Mutational analysis of a nanobody designed against a Terrisporobacter DUF3887 protein

The target was a DUF3887 domain-containing protein from Terrisporobacter: MKKLRLLLMITLGCVMLGGCSSNKLSDDFNEEELKTTTKEVIQRLCNEEYDKIKEMSGKELIDAGVTEKIKEVWEPMAKDLGKFHSFDKEAVVGNGDQATVVIISKFENGNVKFTISYNKDMKLTGFYIK

The starting binder was a nanobody, numbered sequentially along the chain shown: QLQLVESGGGLVQAGGSMRLSCAASRNVDIYSAGWHRQAPGKQRELVAKIFEDSTKYADSVKGRFTISRDNTKNTVYLQMNSLKVEDTAVYYCAARLRTPGNLYWGQGTQVTVSS

Folding the sequences together gives this model.
Amino acid sequence: MKKLRLLLMITLGCVMLGGCSSNKLSDDFNEEELKTTTKEVIQRLCNEEYDKIKEMSGKELIDAGVTEKIKEVWEPMAKDLGKFHSFDKEAVVGNGDQATVVIISKFENGNVKFTISYNKDMKLTGFYIK
Amino acid sequence: QLQLVESGGGLVQAGGSMRLSCAASRNVDIYSAGWHRQAPGKQRELVAKIFEDSTKYADSVKGRFTISRDNTKNTVYLQMNSLKVEDTAVYYCAARLRTPGNLYWGQGTQVTVSS
């Protein structure tokens, strides 16, 4: 199913946690805005505000039905994870004309790696939870 | 219902300076803002962005242009120094009130740099 790929990780194999390449981020982006926006997305997810996440999503993500799938993936995980504690390590990676943000978030019973991609209009183009 | 209104454009000689202003039509907090420009026959391009104290500039304007905001007036500025003929364009203000959220655009103001 091609639509699952819209949830996929950074394809260039370079994550800022591994020491690659903030110099690949296009000038169209502001790194601090990307990090702050991603934390707000994660908090909206934790508050089950899926409609607000859909509002920020790009047309391709909406058309692929990914915004509806976020609830199905998240809610079983959230039951096991317990309460949100904090944001931990944060990385921003450029990917052509897009930006990808990786934030590790700590929960009561485990950690989650959020990988979220944006176009230059700051609309979501990728959403992955691990 | 939100309108962004640009002002300060006009005609200026090369090497001169100009300050553009962008004000929101109502008293709202601005999450992030930017300036874009469109020259005749070209696509609209980003000039500068601001988020809190963090700024980002297109390479073509670095060192010459400064984006800023007035926290008390819901106003965003673009100070343009050392202007060049290639800076001639319609300049547009853009802002978000929240994220995720829509980007609001102004009507544009003409900047013309003569040699």
């Amino acid at each position: 199913m091609k639509k699952l790929r819209l949830l996929l990780m950074i394809t260039l194999g370079c994550v800022m946690l591994g020491g690659c390449s903030s110099n690949k981020l296009s000038d169209d982006f502001n790194e601090e805005e990307l990090k702050t926006t991603t934390k707000e997305v994660i908090q909206r997810l934790c508050n089950e505000e899926y409609d607000k996440i859909k509002e920020m999503s790009g047309k391709e993500l909406i058309d692929a039905g990914v915004t509806e799938k976020i609830k199905e993936v998240w809610e079983p995980m959230a039951k096991d994870l317990g309460k949100f504690h904090s944001f931990d390590k944060e990385a921003v990676v450029g990917n052509g004309d897009q930006a990808t943000v990786v934030i590790i978030s700590k929960f009561e019973n485990g950690n989650v790696k959020f990988t979220i991609s944006y176009n230059k209009d700051m609309k979501l183009t990728g959403f992955y939870i691990k | 219902q939100l309108q962004l209104v640009e002002s300060g454009g006009g005609l200026v000689q090369a090497g001169g300076s100009m300050r553009l202003s962008c004000a929101a039509s109502r008293n709202v907090d601005i999450y992030s803002a930017g300036w874009h420009r469109q020259a005749p026959g070209k696509q609209r391009e980003l000039v500068a962005k601001i988020f809190e104290d963090s700024t980002k500039y297109a390479d073509s304007v670095k060192g010459r242009f400064t984006i800023s905001r007035d926290n008390t007036k819901n106003t965003v500025y673009l100070q343009m120094n050392s202007l060049k003929v290639e800076d001639t364009a319609v300049y547009y203000c853009a802002a978000r009130l929240r994220t995720p959220g829509n980007l609001y655009w102004g009507q544009g103001t003409q900047v013309t740099v003569s040699s």

Every structure and every statement about binding came from computational prediction rather than measurement.

Modeling suggested that, upon Phe51→His/Ser54→Thr in CDR2, the binder lost affinity relative to the starting design, which served as the first template. Phe51 had rested against the target's helical residues Glu32, Glu33 and Thr36, while Ser54 had hydrogen-bonded to target Asn30 and touched Glu32. The variant could not be placed reliably on the target. A smaller, more polar ring or an added methyl group may have spoiled the fit, but the two effects were not separated.

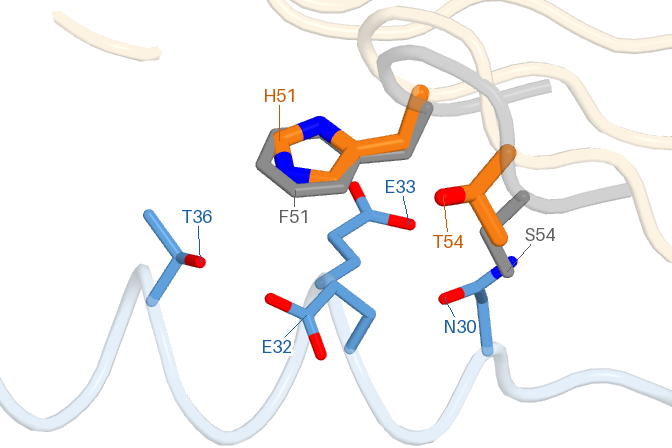
Phe51→His/Ser54→Thr, with the old side chains in gray, the new ones in orange, and target Asn30, Glu32, Glu33 and Thr36 in blue. These views use one predicted model apiece and draw its polar contacts as dashes; the text follows the consensus of the predictions, so the two can differ.

With Asp53→Ser introduced into CDR2, binding was predicted to stay about the same. Neither side chain made a lasting contact with the target, so the charge at this position appeared to matter little. The template was kept.

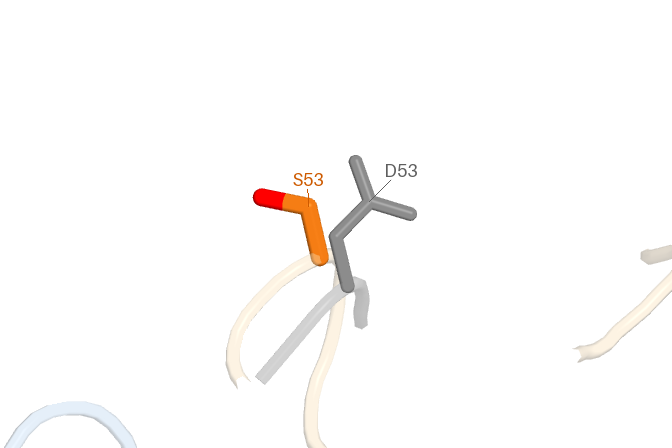
Asp53→Ser, with no target residue near enough to be drawn.

The Arg96→Met mutant was expected to bind less avidly than the template. In CDR3, Arg96 had hydrogen-bonded to the backbone of target Asp121 and lain against Met122. Methionine offered a long side chain but no hydrogen-bond donor, which may explain why the variant had no well-defined binding mode. It was set aside.

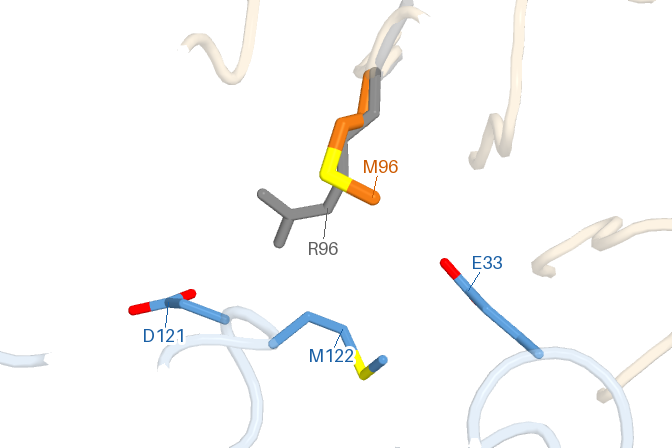
Arg96→Met laid onto the template's pose, with target Glu33, Asp121 and Met122.

Ser32→Met, in CDR1, yielded a binder predicted to grip the target less firmly than the template did. The serine hydroxyl had formed a hydrogen bond with target Glu33. Methionine could not donate that bond and needed more room, and no dependable complex emerged for this variant.

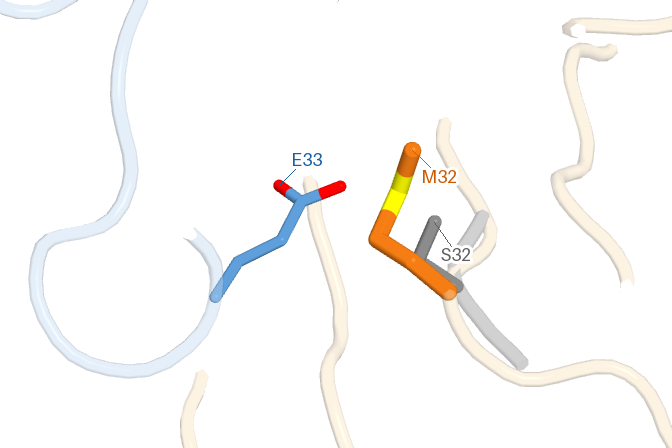
Ser32→Met beside target Glu33.

When Ser32→Asn was introduced instead, computed binding declined, and the binder's placement was again uncertain. Because asparagine can donate hydrogen bonds, polarity alone seemed insufficient. Together, the two substitutions suggested that the small size of serine mattered next to target Glu33, and Ser32 was retained.

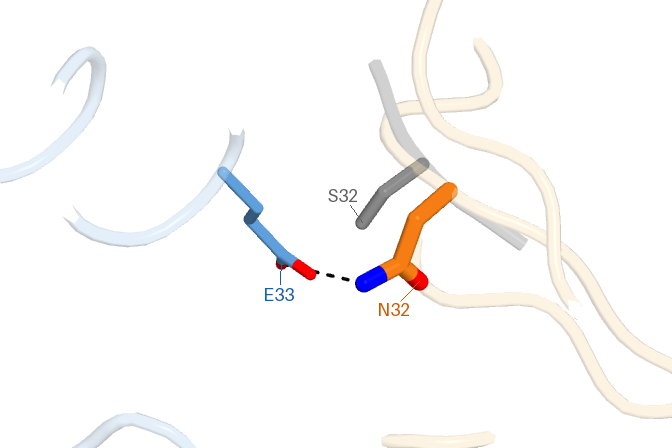
Ser32→Asn beside target Glu33.

According to the model, Tyr31→Phe/Lys49→Phe probably lowered affinity. Tyr31 in CDR1 had leaned on target Glu33 and hydrogen-bonded to Thr37. Lys49 in CDR2 had formed a salt bridge with the same glutamate and a hydrogen bond to the backbone of target Asp28. The variant, which could not be positioned with confidence, lacked both the hydroxyl and the positive charge. Either loss could have been costly on this acidic surface, and neither mutation was kept.

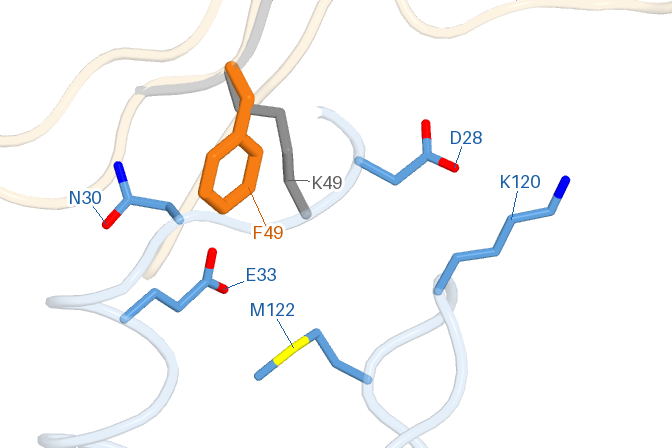
Lys49→Phe laid onto the template's pose, with target Asp28, Asn30, Glu33, Lys120 and Met122.

Modeling indicated that, upon Thr99→Trp in CDR3, the binder gained affinity. Threonine had only grazed target Thr37, Glu40 and Arg44, whereas the broad indole ring lay against Arg44 and Glu55. Elsewhere, binder Arg98 gained a salt bridge with target Glu40 and binder Lys49 settled against Asp28, while Pro100 lost its contact with target Met56. The gain may therefore have come from a resettling of the loop rather than from the ring's own contacts. This variant became the template.

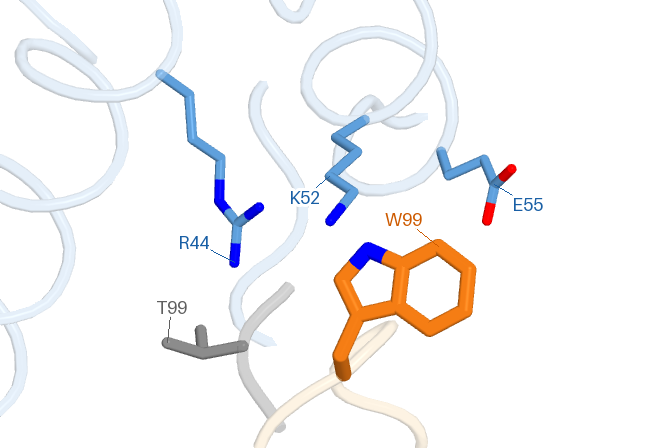
Thr99→Trp, with the previous binder laid onto the new pose beside target Arg44, Lys52 and Glu55.

With Ser54→Leu/Trp99→Gly introduced into the new template, binding was predicted to weaken greatly. Leucine removed the hydroxyl from a position that had hydrogen-bonded to target Asn30 and touched Glu32, and glycine removed the ring that had met target Arg44 and Glu55. No reliable complex was obtained, and this variant alone could not show which mutation was responsible. The pair was discarded.

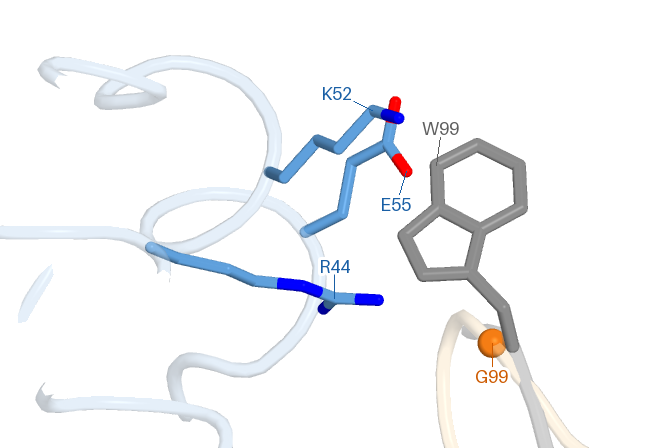
Trp99→Gly in the double mutant, with target Arg44, Lys52 and Glu55.

The Lys56→Ile mutant was expected to bind far less avidly than the template. This CDR2 lysine had engaged a target loop through a salt bridge with Asp27 and a hydrogen bond to the backbone of Phe29. The branched hydrocarbon side chain of isoleucine could supply neither, which plausibly explained the lack of a settled binding mode. Lys56 was retained.

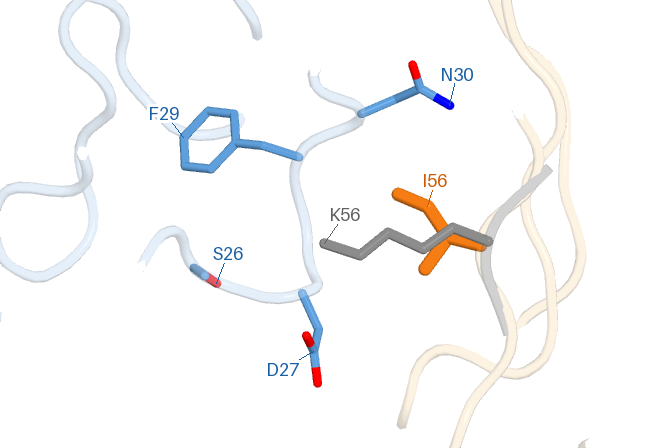
Lys56→Ile laid onto the template's pose, with target Ser26, Asp27, Phe29 and Asn30.

Pro100→Arg, in CDR3, yielded a binder that held the target less firmly in the model. The backbone of Pro100 had hydrogen-bonded to target Lys123, whereas arginine found no stable partner. Binder Tyr31 and Lys49 also lost their packing against target Glu33 and Asp28, respectively. The rigid proline may have held the loop in a shape that helped seat the wider interface, and it was kept.

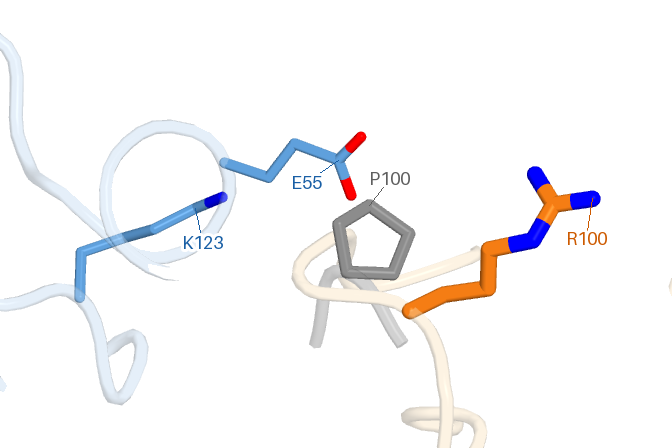
Pro100→Arg with target Glu55 and Lys123.

When Glu52→Lys was introduced into CDR2 of the template, predicted binding held steady. The glutamate had made no persistent contact, and the lysine merely brushed target Thr36. Binder Tyr31 lost its packing on target Glu33 without evident cost. A positive charge with no partner apparently brought no benefit, even against an acidic site, and the mutation was not adopted.

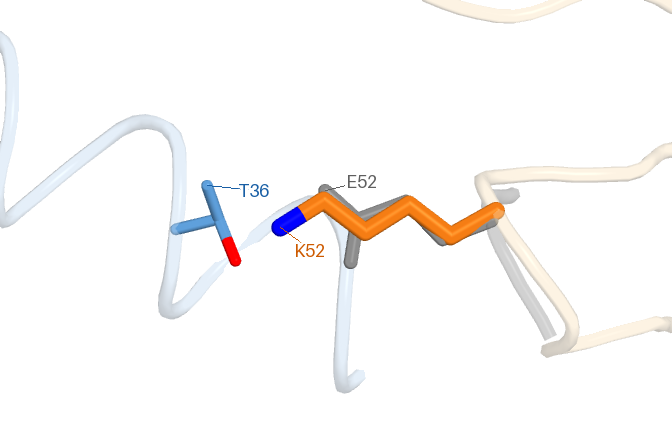
Glu52→Lys near target Thr36.

According to the model, Ser32→Asn, now made in the Trp99 template, probably lowered affinity by a large margin. Serine had still been hydrogen-bonded to target Glu33, and its replacement again left the binder without a trustworthy placement. The change in CDR3 had evidently not relaxed the preference for serine in CDR1.

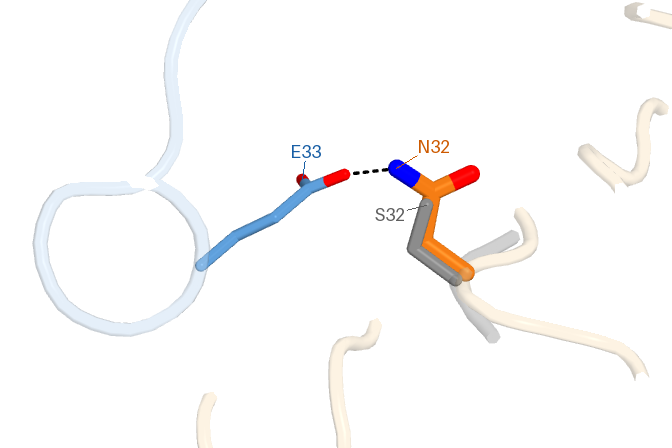
Ser32→Asn in the Trp99 template, beside target Glu33.

Modeling suggested that, upon Trp99→Gly alone, the binder roughly retained its affinity. The packing against target Arg44 and Glu55 gave way to glancing contacts with Arg44 and Met56. The indole thus seemed dispensable, and the contacts did not explain why glycine matched tryptophan when threonine had not. The result also pointed to Ser54→Leu as the likely cause of the earlier double mutant's large loss. The template kept Trp99.

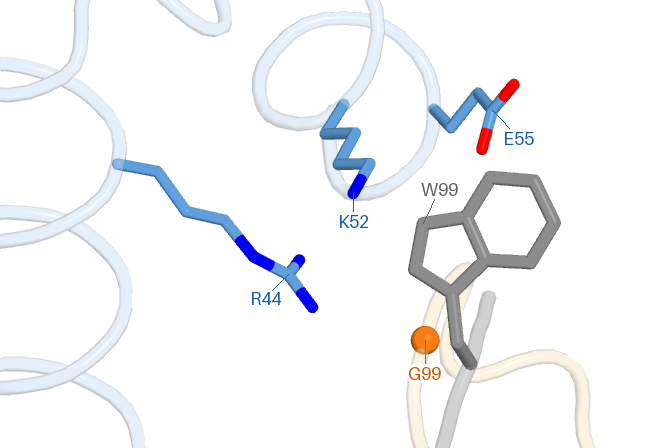
Trp99→Gly as a single mutation, with target Arg44, Lys52 and Glu55.

With Arg96→Asn/Gly101→Trp introduced into CDR3, binding was predicted to improve greatly. Gly101 had scarcely reached target Asp121. Trp101 packed against target Thr37, Met56, Met122 and Lys123, hydrogen-bonded to the backbone of Met122, and used its own backbone to bond with Glu55 and Lys123. Asn96 gave up the arginine's salt bridge with target Glu33 and its packing on Asp121 and Met122, but preserved the hydrogen bond to the Asp121 backbone, which a methionine side chain could not have donated. Binder Lys49 gained a salt bridge with Glu33 while losing its packing on Asp28, and binder Leu103 came to rest on Asp121.

A large aromatic ring plausibly suited this methionine-lined patch, where the target's helices met a strand, and the shorter residue at 96 may have made room for it. Neither mutation was tested alone, so the gain belonged to the pair, and both were carried into the template.

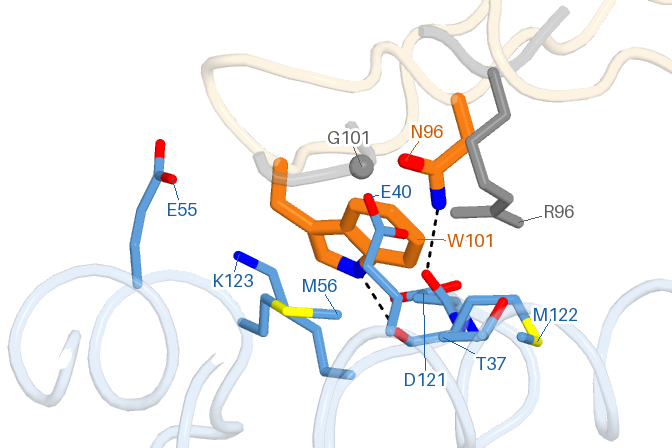
Arg96→Asn/Gly101→Trp with target Thr37, Glu40, Glu55, Met56, Asp121, Met122 and Lys123.

The Trp99→Thr mutant, which restored the original residue, was expected to bind more avidly than this template. Trp99 had by then been lying against target Lys52 and Glu55, whereas threonine made no lasting contact, and binder Lys56 lost its salt bridge with target Asp27. These changes did not explain the improvement. Possibly a second bulky ring constrained the loop once Trp101 was in place. The reversion was adopted.

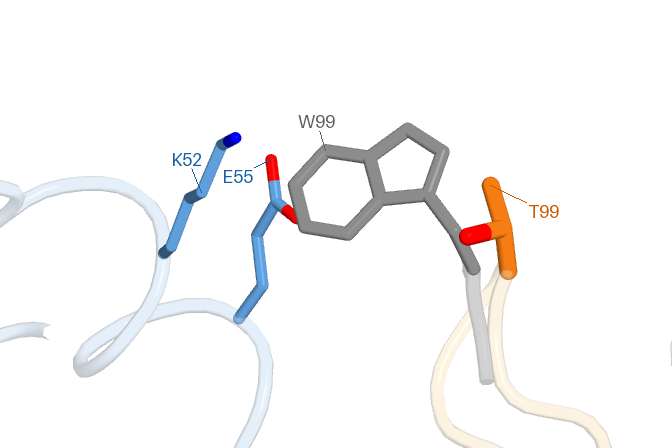
Trp99→Thr with target Lys52 and Glu55.

This last variant was the best design overall. It differed from the starting nanobody only by Arg96→Asn/Gly101→Trp, was predicted to bind far better, and had a confidently modelled interface. Its sequence was: QLQLVESGGGLVQAGGSMRLSCAASRNVDIYSAGWHRQAPGKQRELVAKIFEDSTKYADSVKGRFTISRDNTKNTVYLQMNSLKVEDTAVYYCAANLRTPWNLYWGQGTQVTVSS

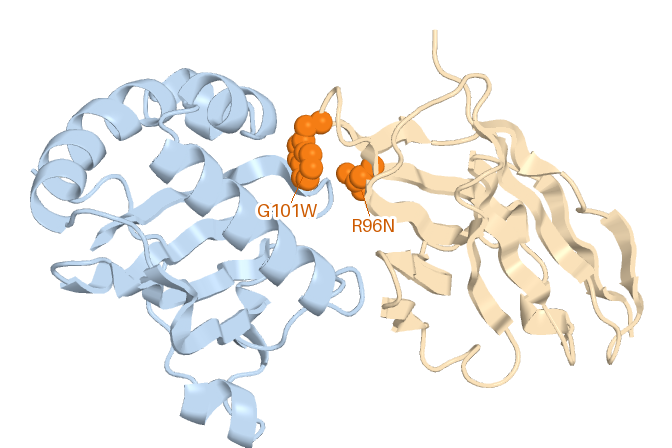
The final complex, with the target in pale blue, the binder in pale orange and the side chains that differ from the start as orange spheres.

Taken together, the predictions favored a binder that met the target's acidic loop and helix with well-placed polar groups. These were a small hydroxyl side chain at binder position 32 for target Glu33, another at 54 for Asn30, and lysines at 49 and 56 for Glu33 and the backbone from Asp27 to Phe29. The aromatic Tyr31 and Phe51 covered the helix, and framework Leu46 rested on target Asp28, although positions 31, 49, 51 and 54 were probed only in double mutants and 46 not at all. In CDR3, the predictions favored tryptophan at 101 against target Thr37 and Met56, paired with a compact hydrogen-bonding residue at 96 for the Asp121 backbone. Binder Arg98 paired with target Glu40, despite the like charge of nearby Arg44, while Asn102 and Leu103 met target Lys123 and Asp121.

The predictions disfavored enlarging Ser32 and probably Ser54, exchanging polar contact residues for hydrophobic ones, and replacing Pro100 with arginine. Positions 52 and 53 were indifferent to the changes tried, and bulk at 99 was better avoided once Asn96 and Trp101 were present.